Design review of a nanobody against a DUF3786 domain-containing protein

The target is a DUF3786 domain-containing protein from Methanomassiliicoccales, and the sequence used may be one domain of it.

Target sequence: MPCNPAYRQAILLAWDALSGISDEDLASASGGELRGRELVLRTVGKETIVDLADRCVTAPDMLGGGWGLATLHHLRGCLTWKRDDEWVSFDMLPSGRPFAEAFRQRALAPLAERYGKAPSALLNDAEALGGTPVEMGDAAIIVQAFPRLNILIAVWQGDDEVKGRAVMLFDSGGAQTLPAEDLAEVGISIAQALLSTDR

Starting nanobody (VHH) sequence: QVQLQESGGGLVQPGGSLRLSCAASGFTLSDHWMYWVRQAPEKGLEWVSTIKRDDDKTYYADSVKGRFTVSRDNAKNTLYLQMNSLKPEDAAQYYCAKSNSLGPTGSFDYRGQGTQVTVSS

Predicted complex (target, then binder):
Amino acid sequence: MPCNPAYRQAILLAWDALSGISDEDLASASGGELRGRELVLRTVGKETIVDLADRCVTAPDMLGGGWGLATLHHLRGCLTWKRDDEWVSFDMLPSGRPFAEAFRQRALAPLAERYGKAPSALLNDAEALGGTPVEMGDAAIIVQAFPRLNILIAVWQGDDEVKGRAVMLFDSGGAQTLPAEDLAEVGISIAQALLSTDR
Amino acid sequence: QVQLQESGGGLVQPGGSLRLSCAASGFTLSDHWMYWVRQAPEKGLEWVSTIKRDDDKTYYADSVKGRFTVSRDNAKNTLYLQMNSLKPEDAAQYYCAKSNSLGPTGSFDYRGQGTQVTVSS
């Protein structure tokens, strides 16, 4: 199981925060499926597996080492999840400002650089993440991070004088299940997975 | 006023084929991106296919790529999904969908009542 030593104390605290919550309540809150003592969450067209017995999270290989911790924080936040069928930008999130520049540099700018001259490449690359091509901007996709958290990535073509632009929008209901730092990490992980797609 | 009506579902054996239809009224199909989505019992909606307006470029979920083909007949204002080499995993209620504004939960503004596809030996 991929366990990053830099996260060891935070992971222990995150599991402790889930203590006393039944498997069924976690599944209902998160929209996951129970398979015995494993809670299975749809993630980027694959699965994040939360082993409730062994206290281990297995994420899809293309996602970063922080995905497991974010998953545990998300499960806790799902207990108060409410549907809110709105998209929000990272800048609109409570407490997002301290992380906004890192998010721009690690997610938005690389996406704009990769797709800004040929936005249709985003629609082709989305396949590896189970992304849904949708109509927004010059190219857009919806990617499912978790059953309760969808993310929209859209790009606009640039030219010789004006660089292309990328935005990442978060499912408002799902975004409220995570602190802004974790949400930034989730968005960055998805952006980096997309950028690593062989074209 | 905007209406979508799916048809063509049924019971087939594994490896069989079905062709789903989606009759549209109240809008011109070719002016919009159109989607096929499906829902198995106790599951959320799963995206199956997208067709872009005008140029008819098509996109497919990995699970159906090479087996399913989306198309439309603009004269009949009808969207189609040709499903070949059907697998038990394809059994679901199938919906065609249109969206003026996409919500995060995949809750497309307009879809029909759906048509059931059942795959069993």

The site centres on two target loops. One, R83 to W87, is mostly charged and includes the acidic pair D85 and E86. The other, G130 to M136, offers the nonpolar P133 and V134 beside E135. A helix carrying L123 and E127 also takes part. Numbering is sequential along each chain and follows no antibody scheme.

In the starting design, the binder's W33, Y35, W47 and Y59 gather around the target's P133 loop, while binder R53 and K65 form salt bridges with target E135 and E127, respectively. CDR3 engages the D85 loop through L102, P104, T105 and S107.

All structures and binding outcomes here come from prediction, and none has been measured. Each trial mutates the binder and is compared with the baseline, the best design up to that point.

Trial 1. K52→S/R53→K/L102→G is predicted to bind much more weakly. In the baseline, binder L102 rests against target V134 and makes a backbone hydrogen bond to W87, R53 pairs with target E135, and K52 has no consistent partner. The variant cannot be placed reliably on the target. Glycine removes a nonpolar side chain and may loosen CDR3, but its effect cannot be separated from the other mutations.

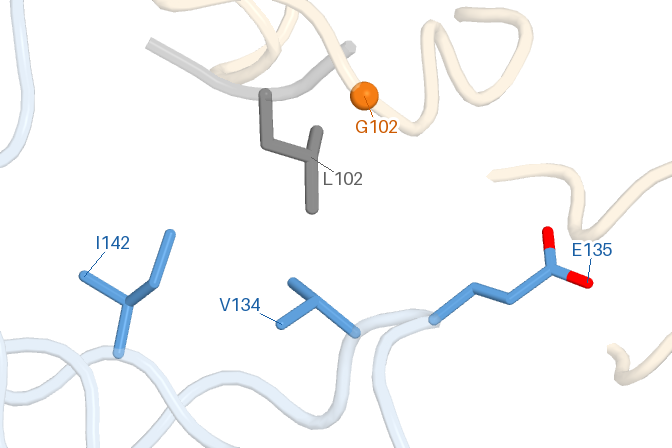
L102→G overlaid on the baseline pose near target V134, E135 and I142, with the old side chain gray, the new residue orange and the target's residues blue. Dashes in these pictures mark polar contacts in a single prediction; a bond that most other predictions lack is treated as absent in the text.

Trial 2. T50→F comes out behind in the prediction. This CDR2 threonine hydrogen-bonds to the backbone of target P133, and the variant has no dependable binding mode. Phenylalanine lacks the hydroxyl and is much larger, so it may not fit against the loop.

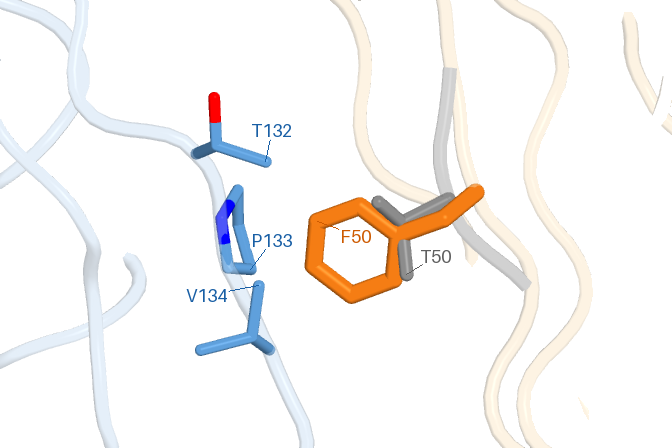
T50→F overlaid on the baseline pose beside target T132, P133 and V134.

Trial 3. G103→K is predicted to improve binding. The CDR3 glycine only grazes target D85 and W87, whereas lysine lies along D85 and forms a salt bridge with E86. A long, positive side chain plausibly suits this acidic loop. Elsewhere, binder Y35 leaves target V134 and shifts its hydrogen bond from the backbone of E135 to that of P133, while binder T50 loses its own bond to P133. K103 is carried into the new baseline.

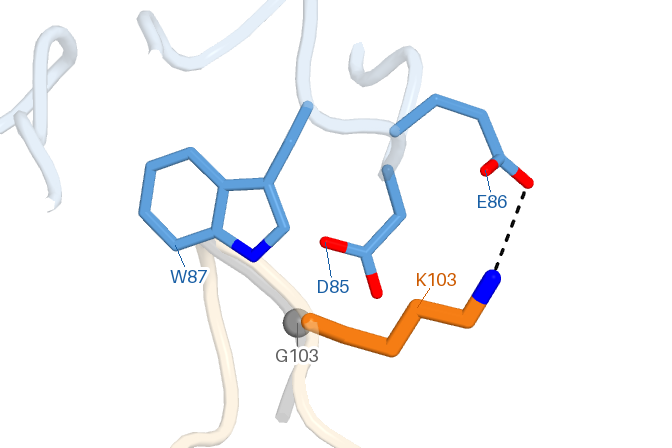
G103→K with target D85, E86 and W87.

Trial 4. Y35→R/Y59→P/T105→I has a strongly negative predicted effect. In the baseline, Y35 in CDR1 meets target T132 and P133, Y59 in CDR2 covers target L123 and P133, and T105 in CDR3 hydrogen-bonds to target R83 and D85. The mutations remove both aromatic rings and the threonine hydroxyl. No credible complex emerges, and any of these losses could be responsible.

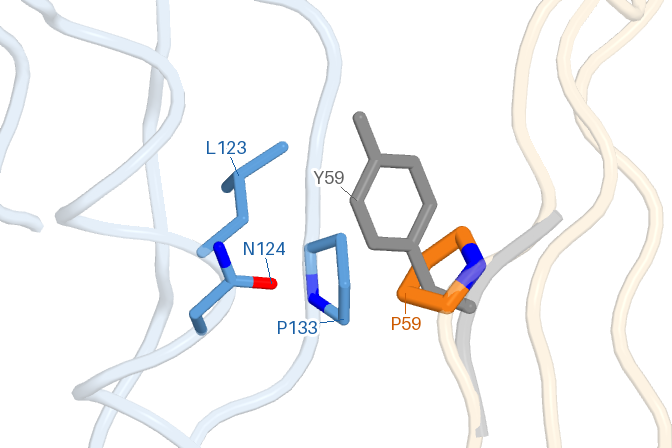
Y59→P superimposed on the baseline pose near target L123, N124 and P133.

Trial 5. T50→S is predicted to impair binding severely, leaving the binder's placement uncertain. T50 now only brushes target P133, so its contacts do not explain a loss this large. Serine keeps the hydroxyl but lacks the methyl group, which suggests that threonine's shape matters for local packing.

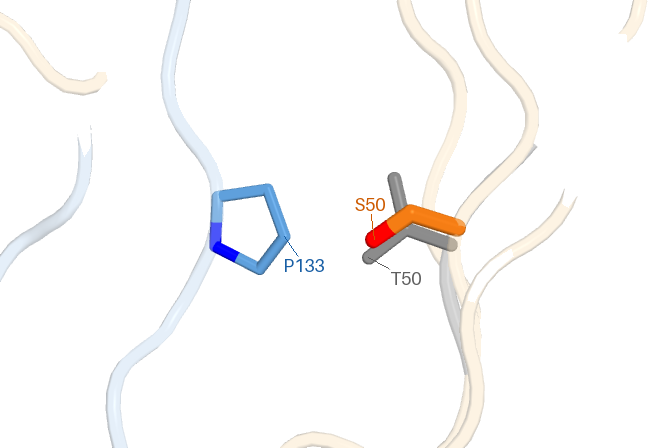
T50→S beside target P133.

Trial 6. T50→I comes out far behind in the prediction, with no reliable complex to inspect. Isoleucine keeps threonine's branching beside target P133 but is larger and has no hydroxyl. Together with phenylalanine and serine, it suggests that this position needs threonine's particular combination of size and polarity.

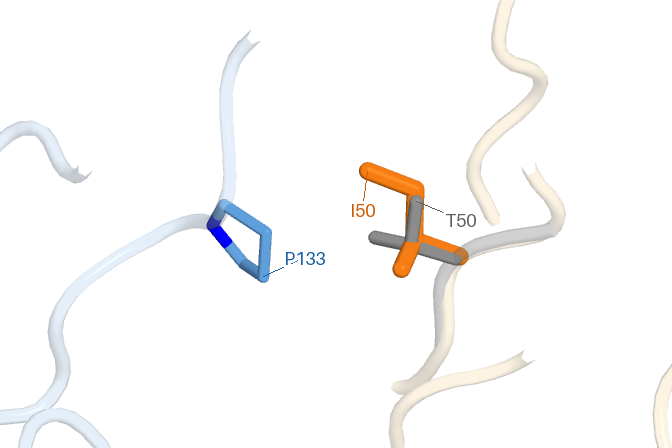
T50→I overlaid on the baseline pose beside target P133.

Trial 7. Y35→N/L102→F/S107→L is predicted to bind far more weakly. In the baseline, binder L102 sits against the nonpolar target residues V134, M136 and L152, Y35 bonds to the target's P133 backbone, and S107 skims target I142. The variant finds no convincing orientation. Asparagine may be too short to replace tyrosine, or the bulkier CDR3 residues may crowd the surface.

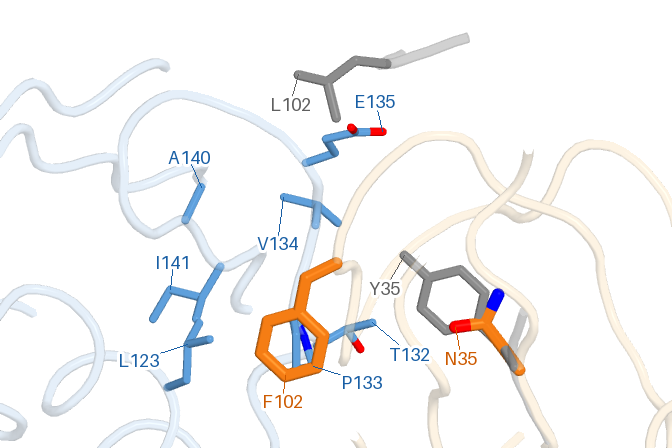
L102→F and Y35→N on the baseline pose, with target residues including T132, P133, V134 and E135.

Trial 8. For Y59→W/P104→N/S107→T, the predicted effect is strongly negative. Binder P104 normally nestles among target D85, E86, W87 and D171, with a backbone hydrogen bond to N150. Asparagine gives up that rigid ring, while tryptophan at 59 puts a larger group where tyrosine meets target L123 and P133. Either could disturb the fit, but the modelled complex is too uncertain to show how.

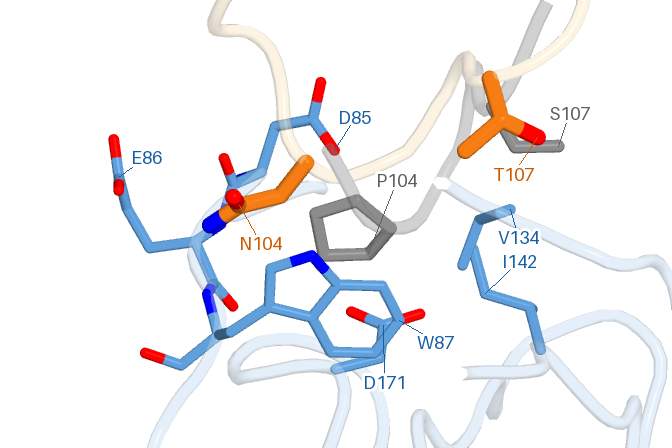
P104→N and S107→T on the baseline pose near target D85, E86, W87, V134, I142 and D171.

Trial 9. Y35→D/R53→Y/K103→Y is predicted to impair binding greatly, and no trustworthy arrangement is found. The mutations remove the positive partners of target E135 and E86 and put an acid in place of the ring that lies on target T132. A shift toward negative charge probably suits this acidic site poorly, though no single mutation is isolated.

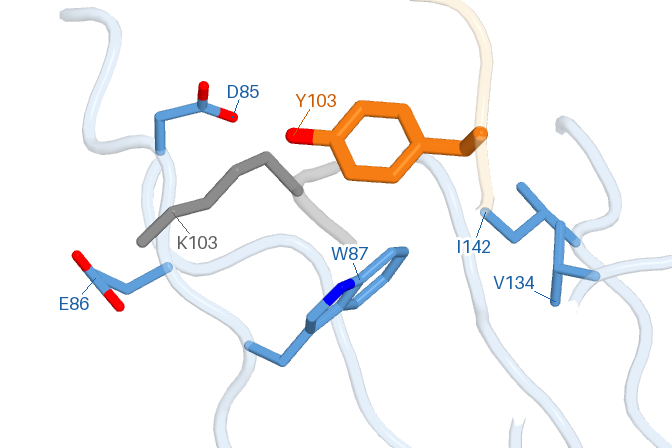
K103→Y superimposed on the baseline pose near target D85, E86 and W87.

Trial 10. S107→T leaves predicted binding about the same, and the baseline keeps serine. Serine has only a glancing contact with target I142, and threonine touches I142 and V134 just as lightly. This tolerance suggests that the loss in trial 8 comes mainly from the mutations at 59, 104 or both.

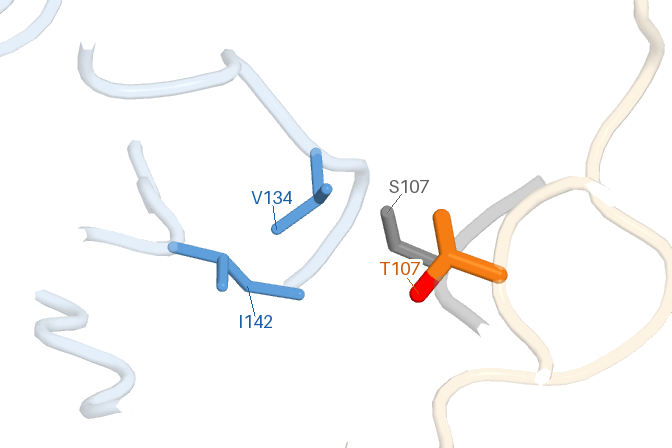
S107→T with target V134 and I142.

Trial 11. R53→N/P104→I/S107→L comes out far behind in the prediction. Binder N53 hardly reaches target E135, so the salt bridge is gone. I104 still contacts target W87, N150 and D171 but loses proline's packing on D85 and E86 and the backbone bond to N150. L107 gains firmer contact with target I142, which apparently cannot offset these losses.

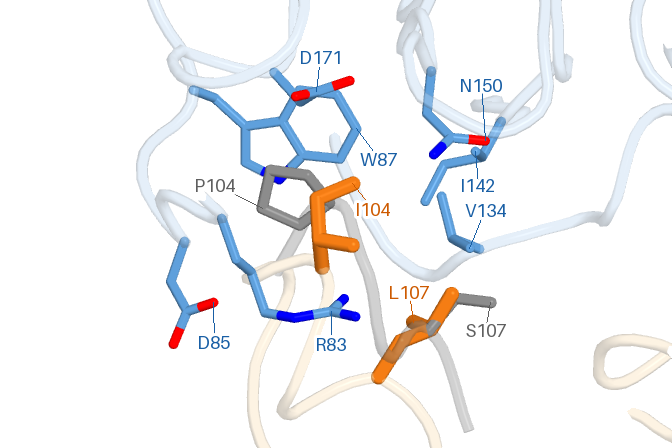
P104→I and S107→L with target residues including D85, W87, I142, N150 and D171.

Trial 12. R53→K/S101→P/S107→N is predicted to bind much more tightly. Binder S101 has no stable target contact, but P101 lies against target V134 and M136 and makes a backbone hydrogen bond to W87, taking over the V134 and W87 interactions from binder L102. K53 keeps the salt bridge to target E135, and N107 remains marginal at target I142. Binder G106 gains a backbone bond to target D85, while K103 loses its bridge to target E86. Proline may hold CDR3 in a shape that fits both loops, although it is not tested alone. All three mutations enter the baseline.

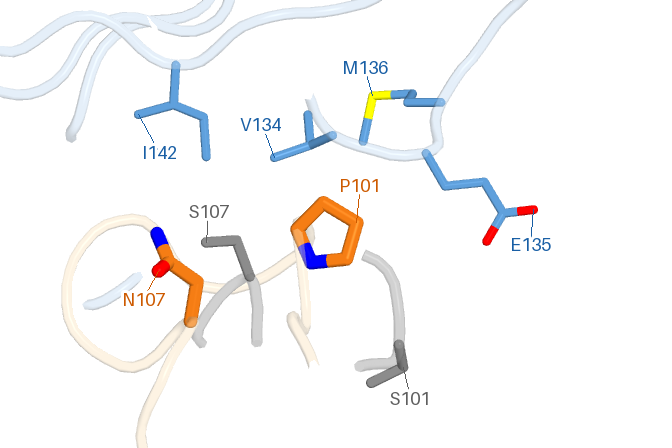
S101→P and S107→N near target V134, E135, M136 and I142, with the old binder overlaid on the new pose.

Trial 13. L29→F has a large negative predicted effect. Neither side chain at this CDR1 position makes lasting contact with the target, yet binder P101 loses its hold on target W87, V134 and M136. The larger ring may alter packing within the nanobody and displace CDR3 indirectly.

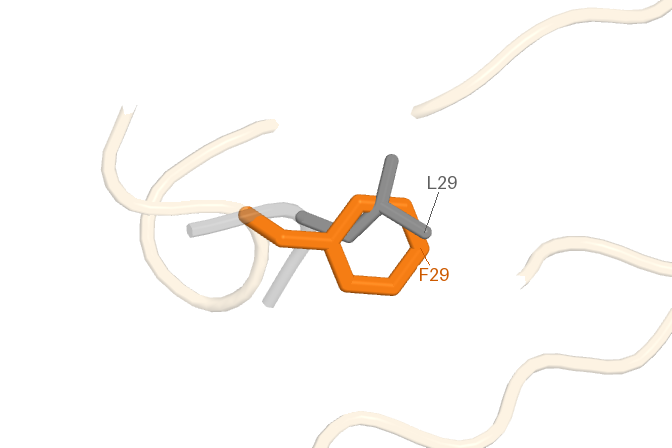
L29→F, with the old binder overlaid on the new pose and no target residue close enough to draw.

Trial 14. D54→G/D56→G/G106→I is predicted to bind much more weakly. CDR2 positions 54 and 56 have no steady partner before or after. Binder I106 reaches target I142 and N150 but lacks glycine's backbone bond to D85, and P101 again loses its target contacts. A branched residue may distort the CDR3 turn, and the new glycines may also loosen CDR2.

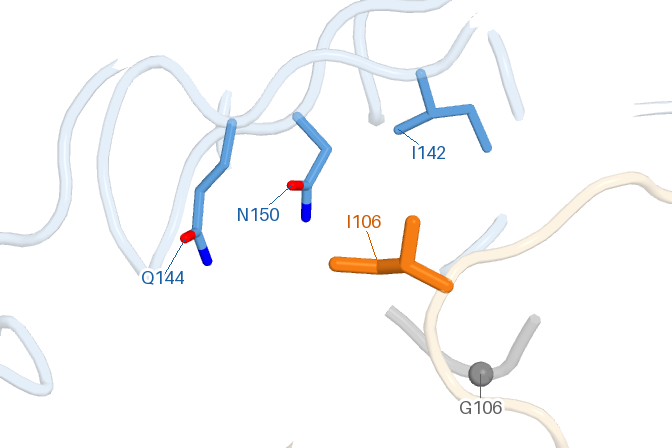
G106→I near target I142, Q144 and N150, with the old binder overlaid on the new pose.

Trial 15. Y59→M/P104→W/F108→L falls far behind in the prediction and yields no well-defined complex. In the baseline, binder Y59 lies on target L123, E127 and P133, P104 fits against the target's D85 loop, and F108 rests on target T132. Losing the aromatic rings at 59 and 108 may weaken packing, and tryptophan may be too bulky for proline's place.

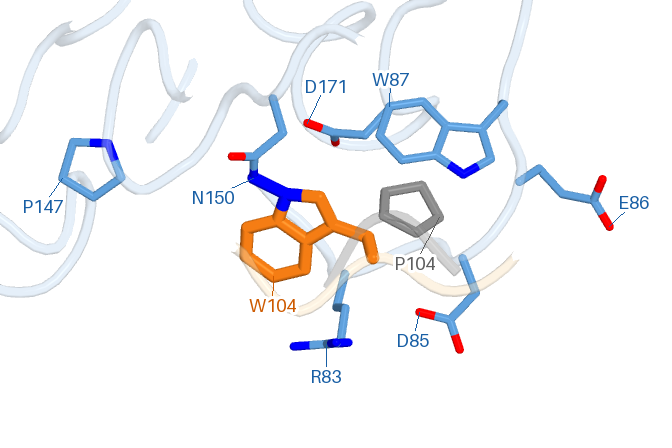
P104→W with target residues including D85, E86, W87, N150 and D171.

Trial 16. T58→Q/L102→V/D109→R is predicted to impair binding sharply. Binder position 58 stays at the fringe of target E127, and R109 loses aspartate's faint contact with target R83. V102 takes the backbone bond to target W87 and packs against W87 and V134, while binder P101 loses its contacts. K103 regains its bridge to target E86. This resembles the CDR3 arrangement before trial 12, suggesting that the arrangement built around P101 is worth more than that salt bridge.

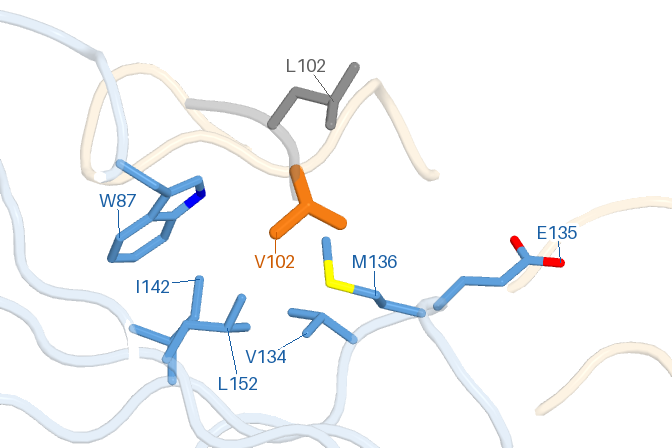
L102→V with target W87, V134, E135, M136, I142 and L152.

Trial 17. Y59→P is predicted to bind far more weakly, with no reliable placement on the target. Tested alone here, this mutation from trial 4 is enough to cause a large loss. Proline removes the ring that spans target L123, E127 and P133, and its missing backbone NH may also disrupt the binder's strand.

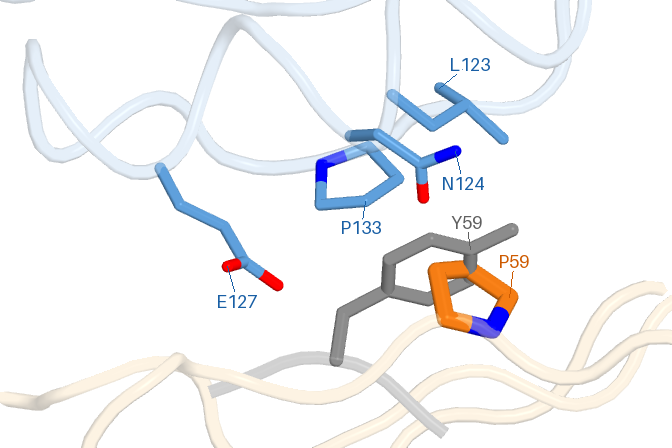
Y59→P with target L123, N124, E127 and P133.

Trial 18. For D109→G, the predicted effect is strongly negative. The aspartate only just reaches target R83, and glycine has no regular contact. Further away, binder Y35 loses target T132 and P133 and G106 loses its bond to target D85, although T105 gains packing on R83. The direct contact seems too slight to explain the result, so D109 may help to maintain the shape of CDR3.

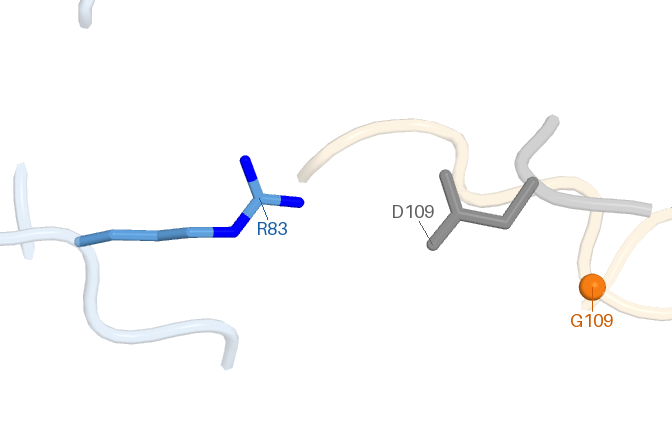
D109→G beside target R83.

The best design overall is the one from trial 12, which carries R53→K/S101→P/G103→K/S107→N relative to the start. It is predicted to bind much more tightly than the starting nanobody, and its interface is modelled with confidence.

Final sequence: QVQLQESGGGLVQPGGSLRLSCAASGFTLSDHWMYWVRQAPEKGLEWVSTIKKDDDKTYYADSVKGRFTVSRDNAKNTLYLQMNSLKPEDAAQYYCAKSNPLKPTGNFDYRGQGTQVTVSS

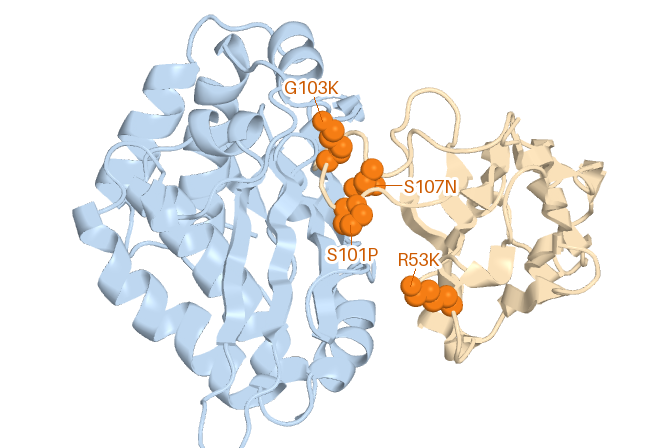
The whole final complex, with the target pale blue, the binder pale orange and the side chains that differ from the start as orange spheres.

Around the target's P133 loop, the predictions favor an aromatic surface made of binder W33, Y35, W47, Y59 and F108, with threonine at 50 preferred over serine, isoleucine and phenylalanine. Complementary charges surround it: binder K53 pairs with target E135, K65 with E127, K43 with E33, and E46 with R42. Either lysine or arginine at 53 can make its bridge.

In CDR3, the predictions favor proline at 101 against target V134, M136 and W87, lysine at 103 along target D85, and proline at 104 against target D85 to W87 and D171. Binder T105 supplies a hydroxyl for target R83 and D85, and G106 adds a backbone bond to D85. Of these choices, only K103 is supported by a single mutation. Position 107 appears to accept small polar residues.

The predictions argue against proline at 59 and, less directly, against bulky replacements at 104 or 106 and the removal of positive charge facing the target's acids. They also favor keeping binder L29 and D109, which make little or no contact with the target but appear to support the loops that do.